# A helical minibinder against a phage tail assembly chaperone

The starting design, a 79-residue minibinder, lays its first helix across a helical surface of a tail assembly chaperone from an unclassified Caudoviricetes phage.

Starting design: SNLKLFSEEGLPKNKKIREALFGLFVQVFLYLYYSSPDKENYYKILKEAREYAKKGKSKNAKFLYNVLDKAIKRIDAKR

Target, possibly one domain of the protein: MTKDIKKLTLDELKKQDERLDKQFDAYISIGDDVYEVKIDEVFRTSKQGKVLDDMIAFFQEGGKRLELLELATPYTSLLLIKHFTDLEIPDDFDDAIAHLQSLIDLGVFEAILNELPEKEVVKTYDKLRDVLNEMTNRFEIAQAEADLVAEQLENEVVKKMFVDGEIETDKQE

Predicted starting complex, target first:
Amino acid sequence: MTKDIKKLTLDELKKQDERLDKQFDAYISIGDDVYEVKIDEVFRTSKQGKVLDDMIAFFQEGGKRLELLELATPYTSLLLIKHFTDLEIPDDFDDAIAHLQSLIDLGVFEAILNELPEKEVVKTYDKLRDVLNEMTNRFEIAQAEADLVAEQLENEVVKKMFVDGEIETDKQE
Amino acid sequence: SNLKLFSEEGLPKNKKIREALFGLFVQVFLYLYYSSPDKENYYKILKEAREYAKKGKSKNAKFLYNVLDKAIKRIDAKR
Repeated sequence: MTKDIKKLTLDELKKQDERLDKQFDAYISIGDDVYEVKIDEVFRTSKQGKVLDDMIAFFQEGGKRLELLELATPYTSLLLIKHFTDLEIPDDFDDAIAHLQSLIDLGVFEAILNELPEKEVVKTYDKLRDVLNEMTNRFEIAQAEADLVAEQLENEVVKKMFVDGEIETDKQE
Repeated sequence: SNLKLFSEEGLPKNKKIREALFGLFVQVFLYLYYSSPDKENYYKILKEAREYAKKGKSKNAKFLYNVLDKAIKRIDAKR
């Protein structure tokens, strides 16, 4: 009836951790063929971290090859499939893009995405945004500190030039 | 070419998912702006994406414009 308060023993932790491995079956069709896709019920934080790493790499490459940015939406969605389902998605960019194109052309990409647990997808995107914002805040603070130090050094250079000028004047005696 | 990275084609139909995804994309570029030695490249990408979103007439384009505008204003406040 009411919730029992429990100790988080090593055994209880392992039990709760094992629940994070639960998957459910989704079924997709290509013509007359039906395929099973196993999908994580809960999106582990450690796997969310792998999505983030892959996203940063993609957008770093997209900064160099702007045409890749046209694929940001489908590629990010593909990363959810890569890390939260049992479908094998290549690590290589060109291979992953070709795989993505095949999934789209066969009409199954959207079908697989629609089977992903909506709550977990939203939570994942929100979590990744929050982590990125925290990382951004740290860089903003570091930049502000560096700017302040640079200003102080410039002021010290000006002050030294003024002091050196005074010293030279006093040397006449 | 143009920055169609936020085009409506292939977008999740669920509004919450779509908006979370847009917020995430803009935050990645904002992060890269601060963390990369090539800051002006990512600033330029954000500005071009905002101009592309400004031309869109859908609710998605308007949402994306607002998120991009907030990110650019955050950068501008510190420049």

On binder helix 1, Leu21, Leu24, Phe25, Val28 and Tyr31 meet a largely hydrophobic stretch that includes target Met55, Phe59, Tyr125 and Leu132. The binder's N-terminal loop and helix 2 lie near target Leu69, while Arg74 on binder helix 3 forms a salt bridge with target Glu140.

The structures are computed rather than measured, so every effect on binding is a prediction. Each candidate mutates the incumbent, the best binder so far.

## Lys16Tyr and Leu32Asn

On helix 1, Lys16 grazes target Val122, and Leu32 rests against target Phe59 and Gln60. My read on the pair is a predicted loss in affinity. Tyr16 finds no steady partner, and Asn32 only skims the target. Losing leucine's hydrophobic contact is the likely cost, though neither mutation is tested alone.

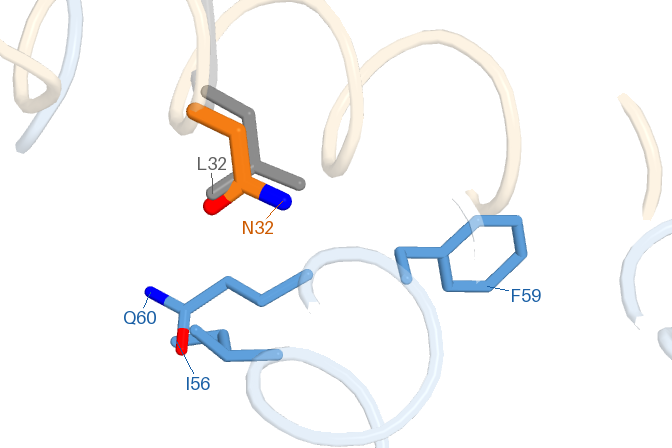
Leu32Asn beside target Ile56, Phe59 and Gln60, with the old side chain gray, the new one orange and target residues blue. Dashes in these pictures mark polar contacts in a single prediction; the text follows the consensus of the predictions, so the two can differ.

## Ile17Thr

Ile17, early in helix 1, sits among target Glu118, Val121, Val122 and Tyr125. Ile17Thr is a predicted gain for binding and joins the incumbent. Threonine keeps most of the packing and hydrogen-bonds to target Glu118, which gives up its bond to binder Asn14. A methyl and a hydroxyl probably suit this partly greasy, partly charged site.

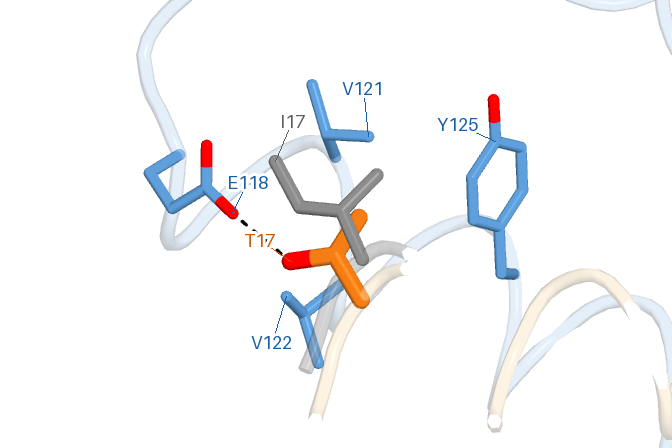
Ile17Thr among target Glu118, Val121, Val122 and Tyr125.

## Ala20Leu and Leu32Thr

Ala20 touches target Tyr125, while Leu32 covers target Phe59 and Gln60. Carrying both mutations, the modelled complex appears as stable as the incumbent, which stays. Leu20 reaches target Val122 and Asp126 instead, and Thr32 retains only target Gln60. The changes may offset each other, or both may matter little.

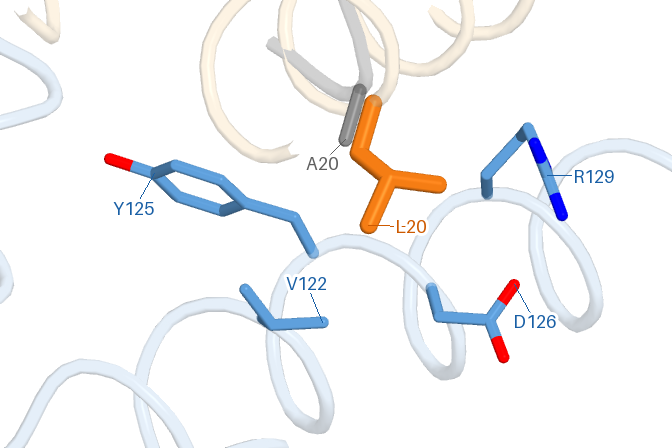
Ala20Leu with target Val122, Tyr125, Asp126 and Arg129.

## Gln27Glu

Midway along helix 1, Gln27 lies against target Arg129, Leu132 and Asn133 and hydrogen-bonds to target Thr136. I would flag Gln27Glu as probably indistinguishable in predicted affinity, and it is not kept. Glutamate retains target Arg129 and Leu132 but loses the hydrogen bond. Attraction to the arginine may compensate.

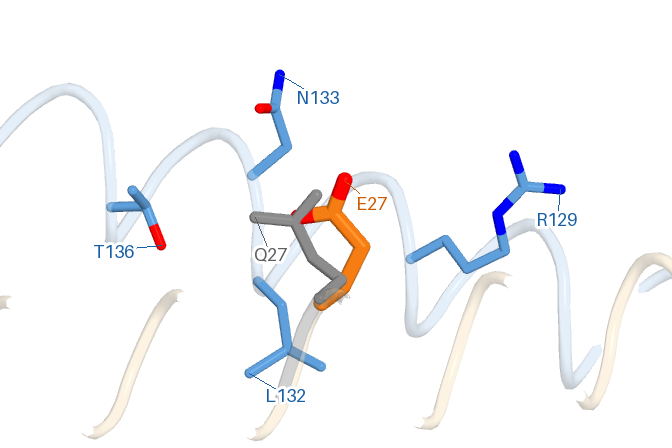
Gln27Glu with target Arg129, Leu132, Asn133 and Thr136.

## Lys4Met and Leu32Tyr

Lys4, in the loop, brushes target Leu69 and Glu70; Leu32 contacts target Phe59 and Gln60. Together these mutations are predicted to weaken binding. Met4 remains peripheral, while Tyr32 keeps leucine's partners and adds a hydrogen bond to the backbone of target Ile56. The contacts do not explain the loss.

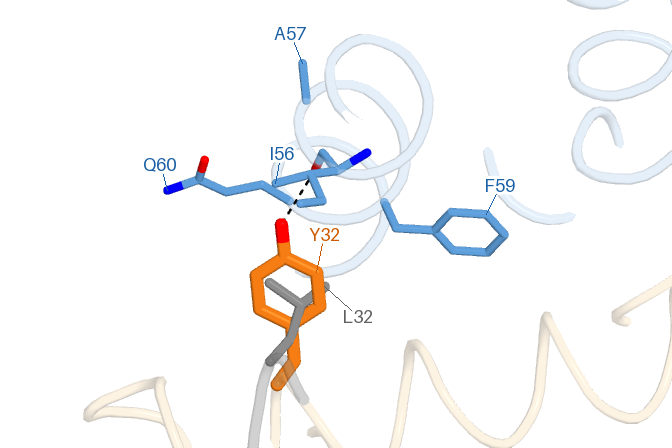
Leu32Tyr beside target Ile56, Ala57, Phe59 and Gln60.

## Glu9Val

The loop's Glu9 leans on target Pro74 and Ile104, near the like charge of target Glu110. I read the prediction as no real difference, so glutamate stays. Valine removes the repulsion and adds contact with target Phe109, which suggests that neither matters much here.

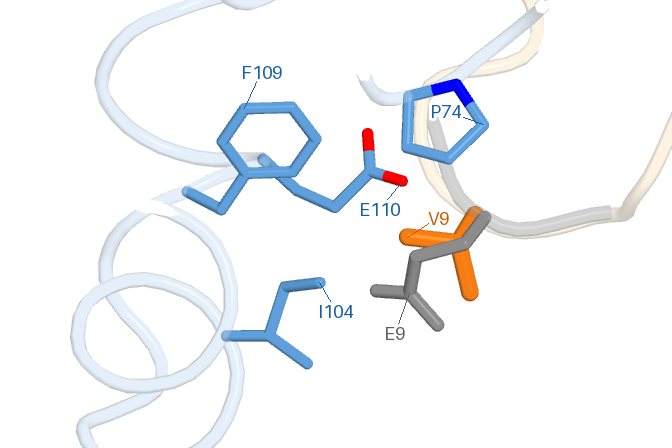
Glu9Val near target Pro74, Ile104, Phe109 and Glu110.

## Phe25Tyr and Gln27Val

Phe25 nestles among target Met55, Phe59, Ala72, Thr73 and Thr76, and Gln27 bonds to target Thr136. The pair is a computed loss for binding. Tyr25 keeps only target Phe59, and Val27 cannot make the hydrogen bond. I suspect the hydroxyl fits the pocket poorly, but valine may share the blame.

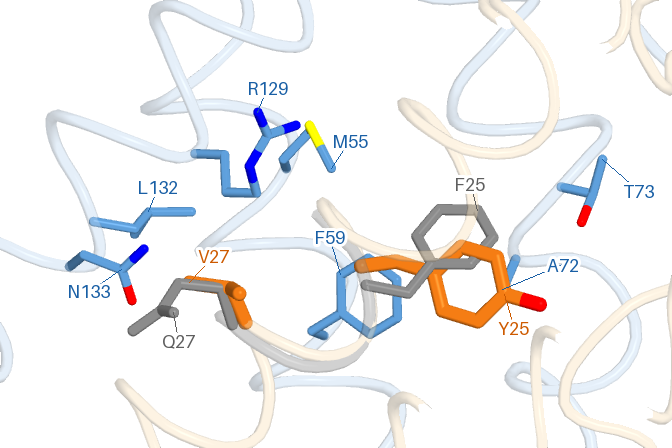
Phe25Tyr and Gln27Val with target Met55, Phe59, Ala72, Thr73, Arg129, Leu132 and Asn133.

## Phe6His and Val28Leu

Phe6, in the loop, just reaches target Thr73; Val28 meets target Phe59 and Leu132 at the heart of the interface. With both mutations, the modelled complex looks about as stable as the incumbent, and neither is adopted. His6 stays marginal, while Leu28 extends to target Met55 and Ile56. There seems to be room for leucine, without an evident reward.

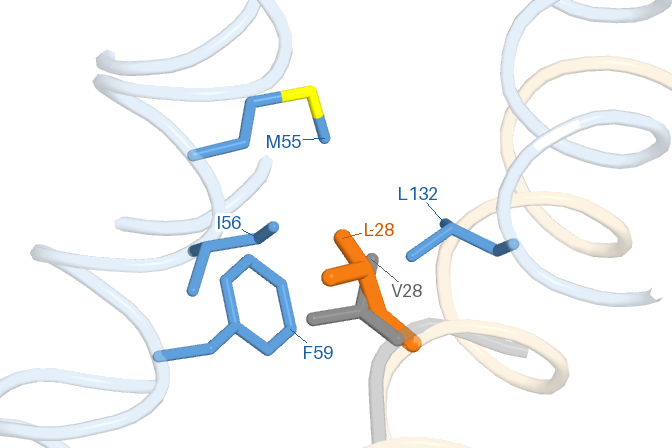
Val28Leu among target Met55, Ile56, Phe59 and Leu132.

## Glu9Asp and Tyr34Phe

Glu9 sits by target Pro74, Ile104 and Glu110. Late in helix 1, Tyr34 touches target Thr136 and Phe139 and hydrogen-bonds to target Glu140. I would mark this pair as level with the incumbent in expected affinity, so it is set aside. Asp9 keeps its packing without the close like charge, and Phe34 loses the hydrogen bond. That bond appears dispensable, at least in this combination.

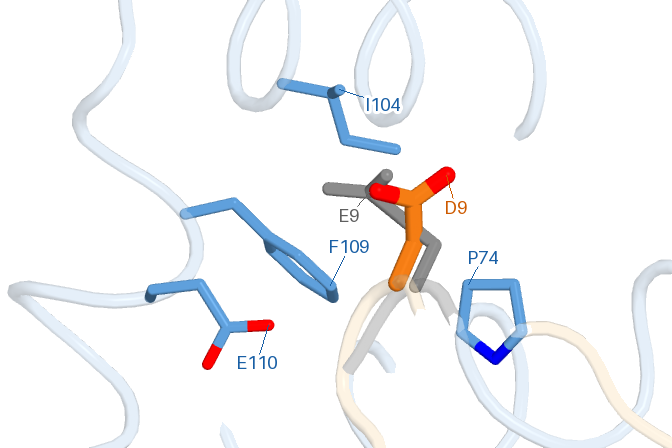
Glu9Asp near target Pro74, Ile104, Phe109 and Glu110.

## Leu24Trp and Gln27Ser

Leu24 sits between target Met55, Tyr125, Leu128 and Arg129, a turn from binder Gln27 and its bond to target Thr136. These mutations weaken predicted binding sharply. Trp24 spreads to target Leu52, Thr76 and Leu132, while Ser27 keeps only target Leu132. Crowding by the indole is plausible, though this pair cannot separate the effects.

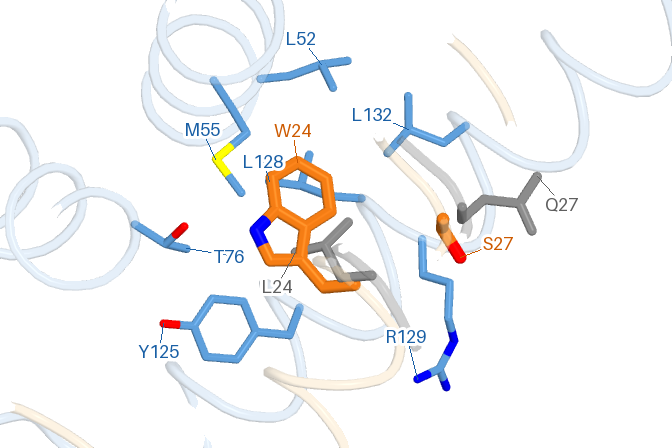
Leu24Trp and Gln27Ser with target Leu52, Met55, Thr76, Tyr125, Leu128, Arg129 and Leu132.

## Lys16Glu and Leu21Met

In the incumbent, Lys16 rests on target Val122, and Leu21 on target Thr76 and Tyr125. My read is probably no real change in predicted affinity, and the incumbent stands. Both new side chains keep those partners, and Met21 adds target Thr73. The site seems to tolerate reversed charge at its edge and a more flexible hydrophobe further in.

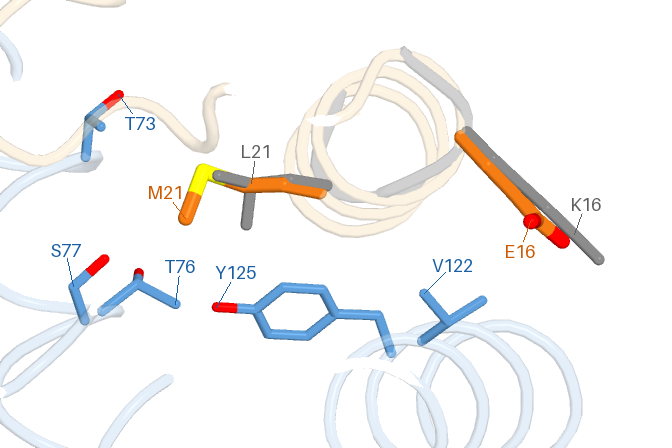
Leu21Met and Lys16Glu with target Thr73, Thr76, Ser77, Val122 and Tyr125.

## Gly10Ala and Gln27Val

The backbone of Gly10 hydrogen-bonds to target Ser77 and Glu110, and the side chain of Gln27 to target Thr136. This combination is a predicted loss for binding. Those bonds disappear, and binder Glu9 and Leu11 lose packing too. The loop may need glycine's flexibility, but Val27 also featured in an earlier loss, so the cause remains open.

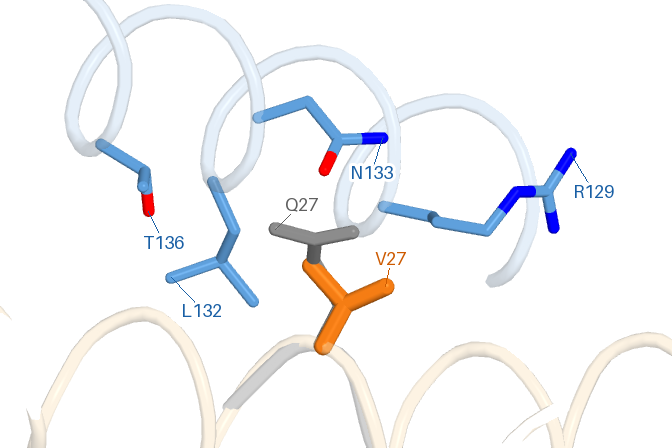
Gln27Val with target Arg129, Leu132, Asn133 and Thr136.

## Leu24Trp

Now Leu24 changes alone, in its niche among target Met55, Tyr125, Leu128 and Arg129. Carrying tryptophan, the modelled complex appears far less stable than the incumbent. Trp24 keeps these neighbors and adds target Thr76 and Leu132, so touching more does not mean fitting better. This mutation suffices for a large loss, probably because the ring is too bulky.

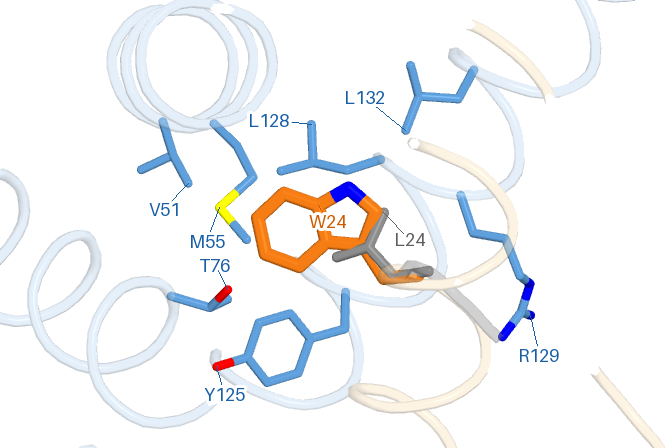
Leu24Trp among target Val51, Met55, Thr76, Tyr125, Leu128, Arg129 and Leu132.

## Glu9Val and Tyr34Trp

Glu9 contacts target Pro74 and Ile104, while Tyr34 bonds to target Glu140 at the other end of the interface. I would flag the pair as predicted to bind much like the incumbent, which remains. Val9 settles against target Ile104 and Phe109; Trp34 preserves the hydrogen bond and reaches target Gln143. This end of the helix apparently has space for bulk.

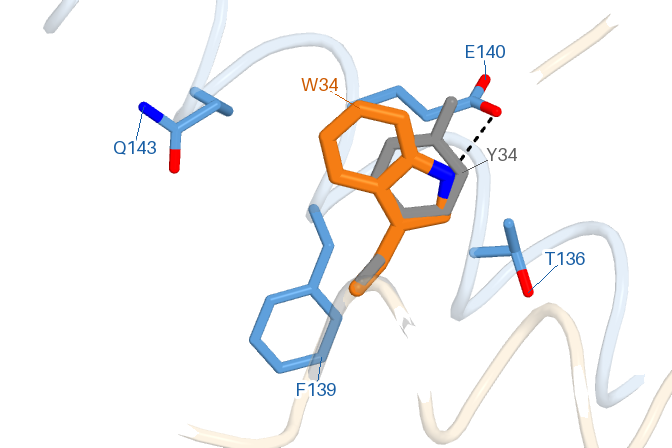
Tyr34Trp beside target Thr136, Phe139, Glu140 and Gln143.

## Ser7Gly and Gly23Lys

Ser7, in the loop, lightly touches target Glu70, Thr73 and Pro74, and Gly23 on helix 1 hardly reaches target Arg129. Together the mutations are predicted to strengthen binding, and both are kept. The Gly7 backbone now hydrogen-bonds to target Glu70 and Thr73, and binder Phe6 pairs with the backbone of target Ala72 and Thr73. Lys23 lies against target Arg129 despite their like charges. Glycine may let the loop settle closer, and lysine may steady the helix, but neither can be credited alone.

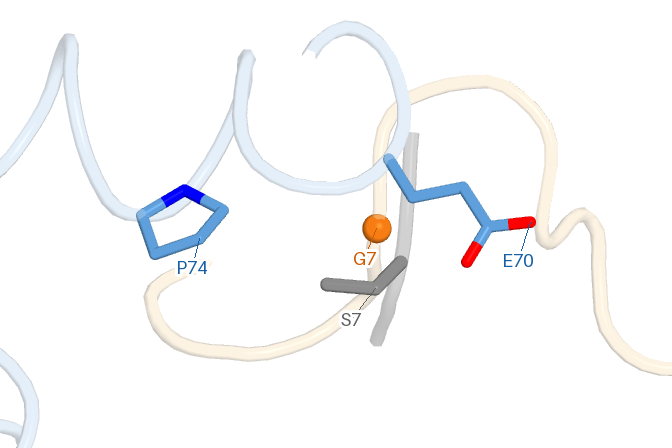
Ser7Gly beside target Glu70 and Pro74.

## The final design and what the target wants

The best design carries Ser7Gly, Ile17Thr and Gly23Lys. It is predicted to bind far better than the start, and its interface is modelled with confidence.

Final design: SNLKLFGEEGLPKNKKTREALFKLFVQVFLYLYYSSPDKENYYKILKEAREYAKKGKSKNAKFLYNVLDKAIKRIDAKR

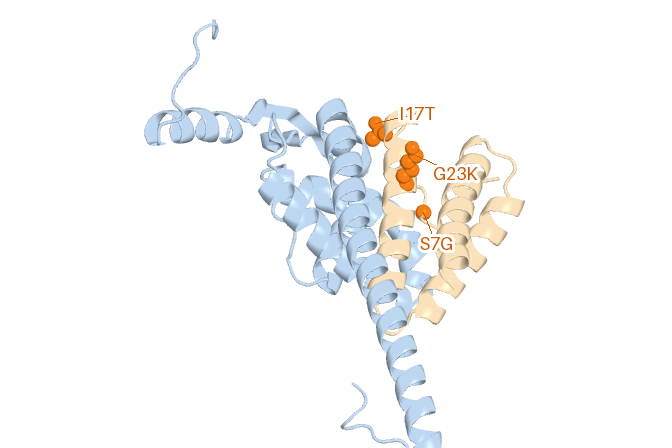
The final complex, with the target pale blue, the binder pale orange and the mutated positions as orange spheres.

The predictions favor a helix whose Leu21, Leu24, Phe25, Val28, Tyr31 and Leu32 cover the hydrophobic surface around target Met55, Phe59, Tyr125 and Leu132. At the margins, they favor a small hydrogen-bond donor at binder position 17, facing target Glu118, and Gly7 together with Lys23, with the loop bonded along the target backbone. Binder Arg74 retains its salt bridge but was never varied.

The clearest thing to avoid in the binder is tryptophan at 24. Tyr25, Val27, Ala10, and asparagine or tyrosine at 32 are also suspect, though each appears only alongside another mutation. Binder positions 9 and 34 accept several side chains, and added contacts there bring no predicted gain.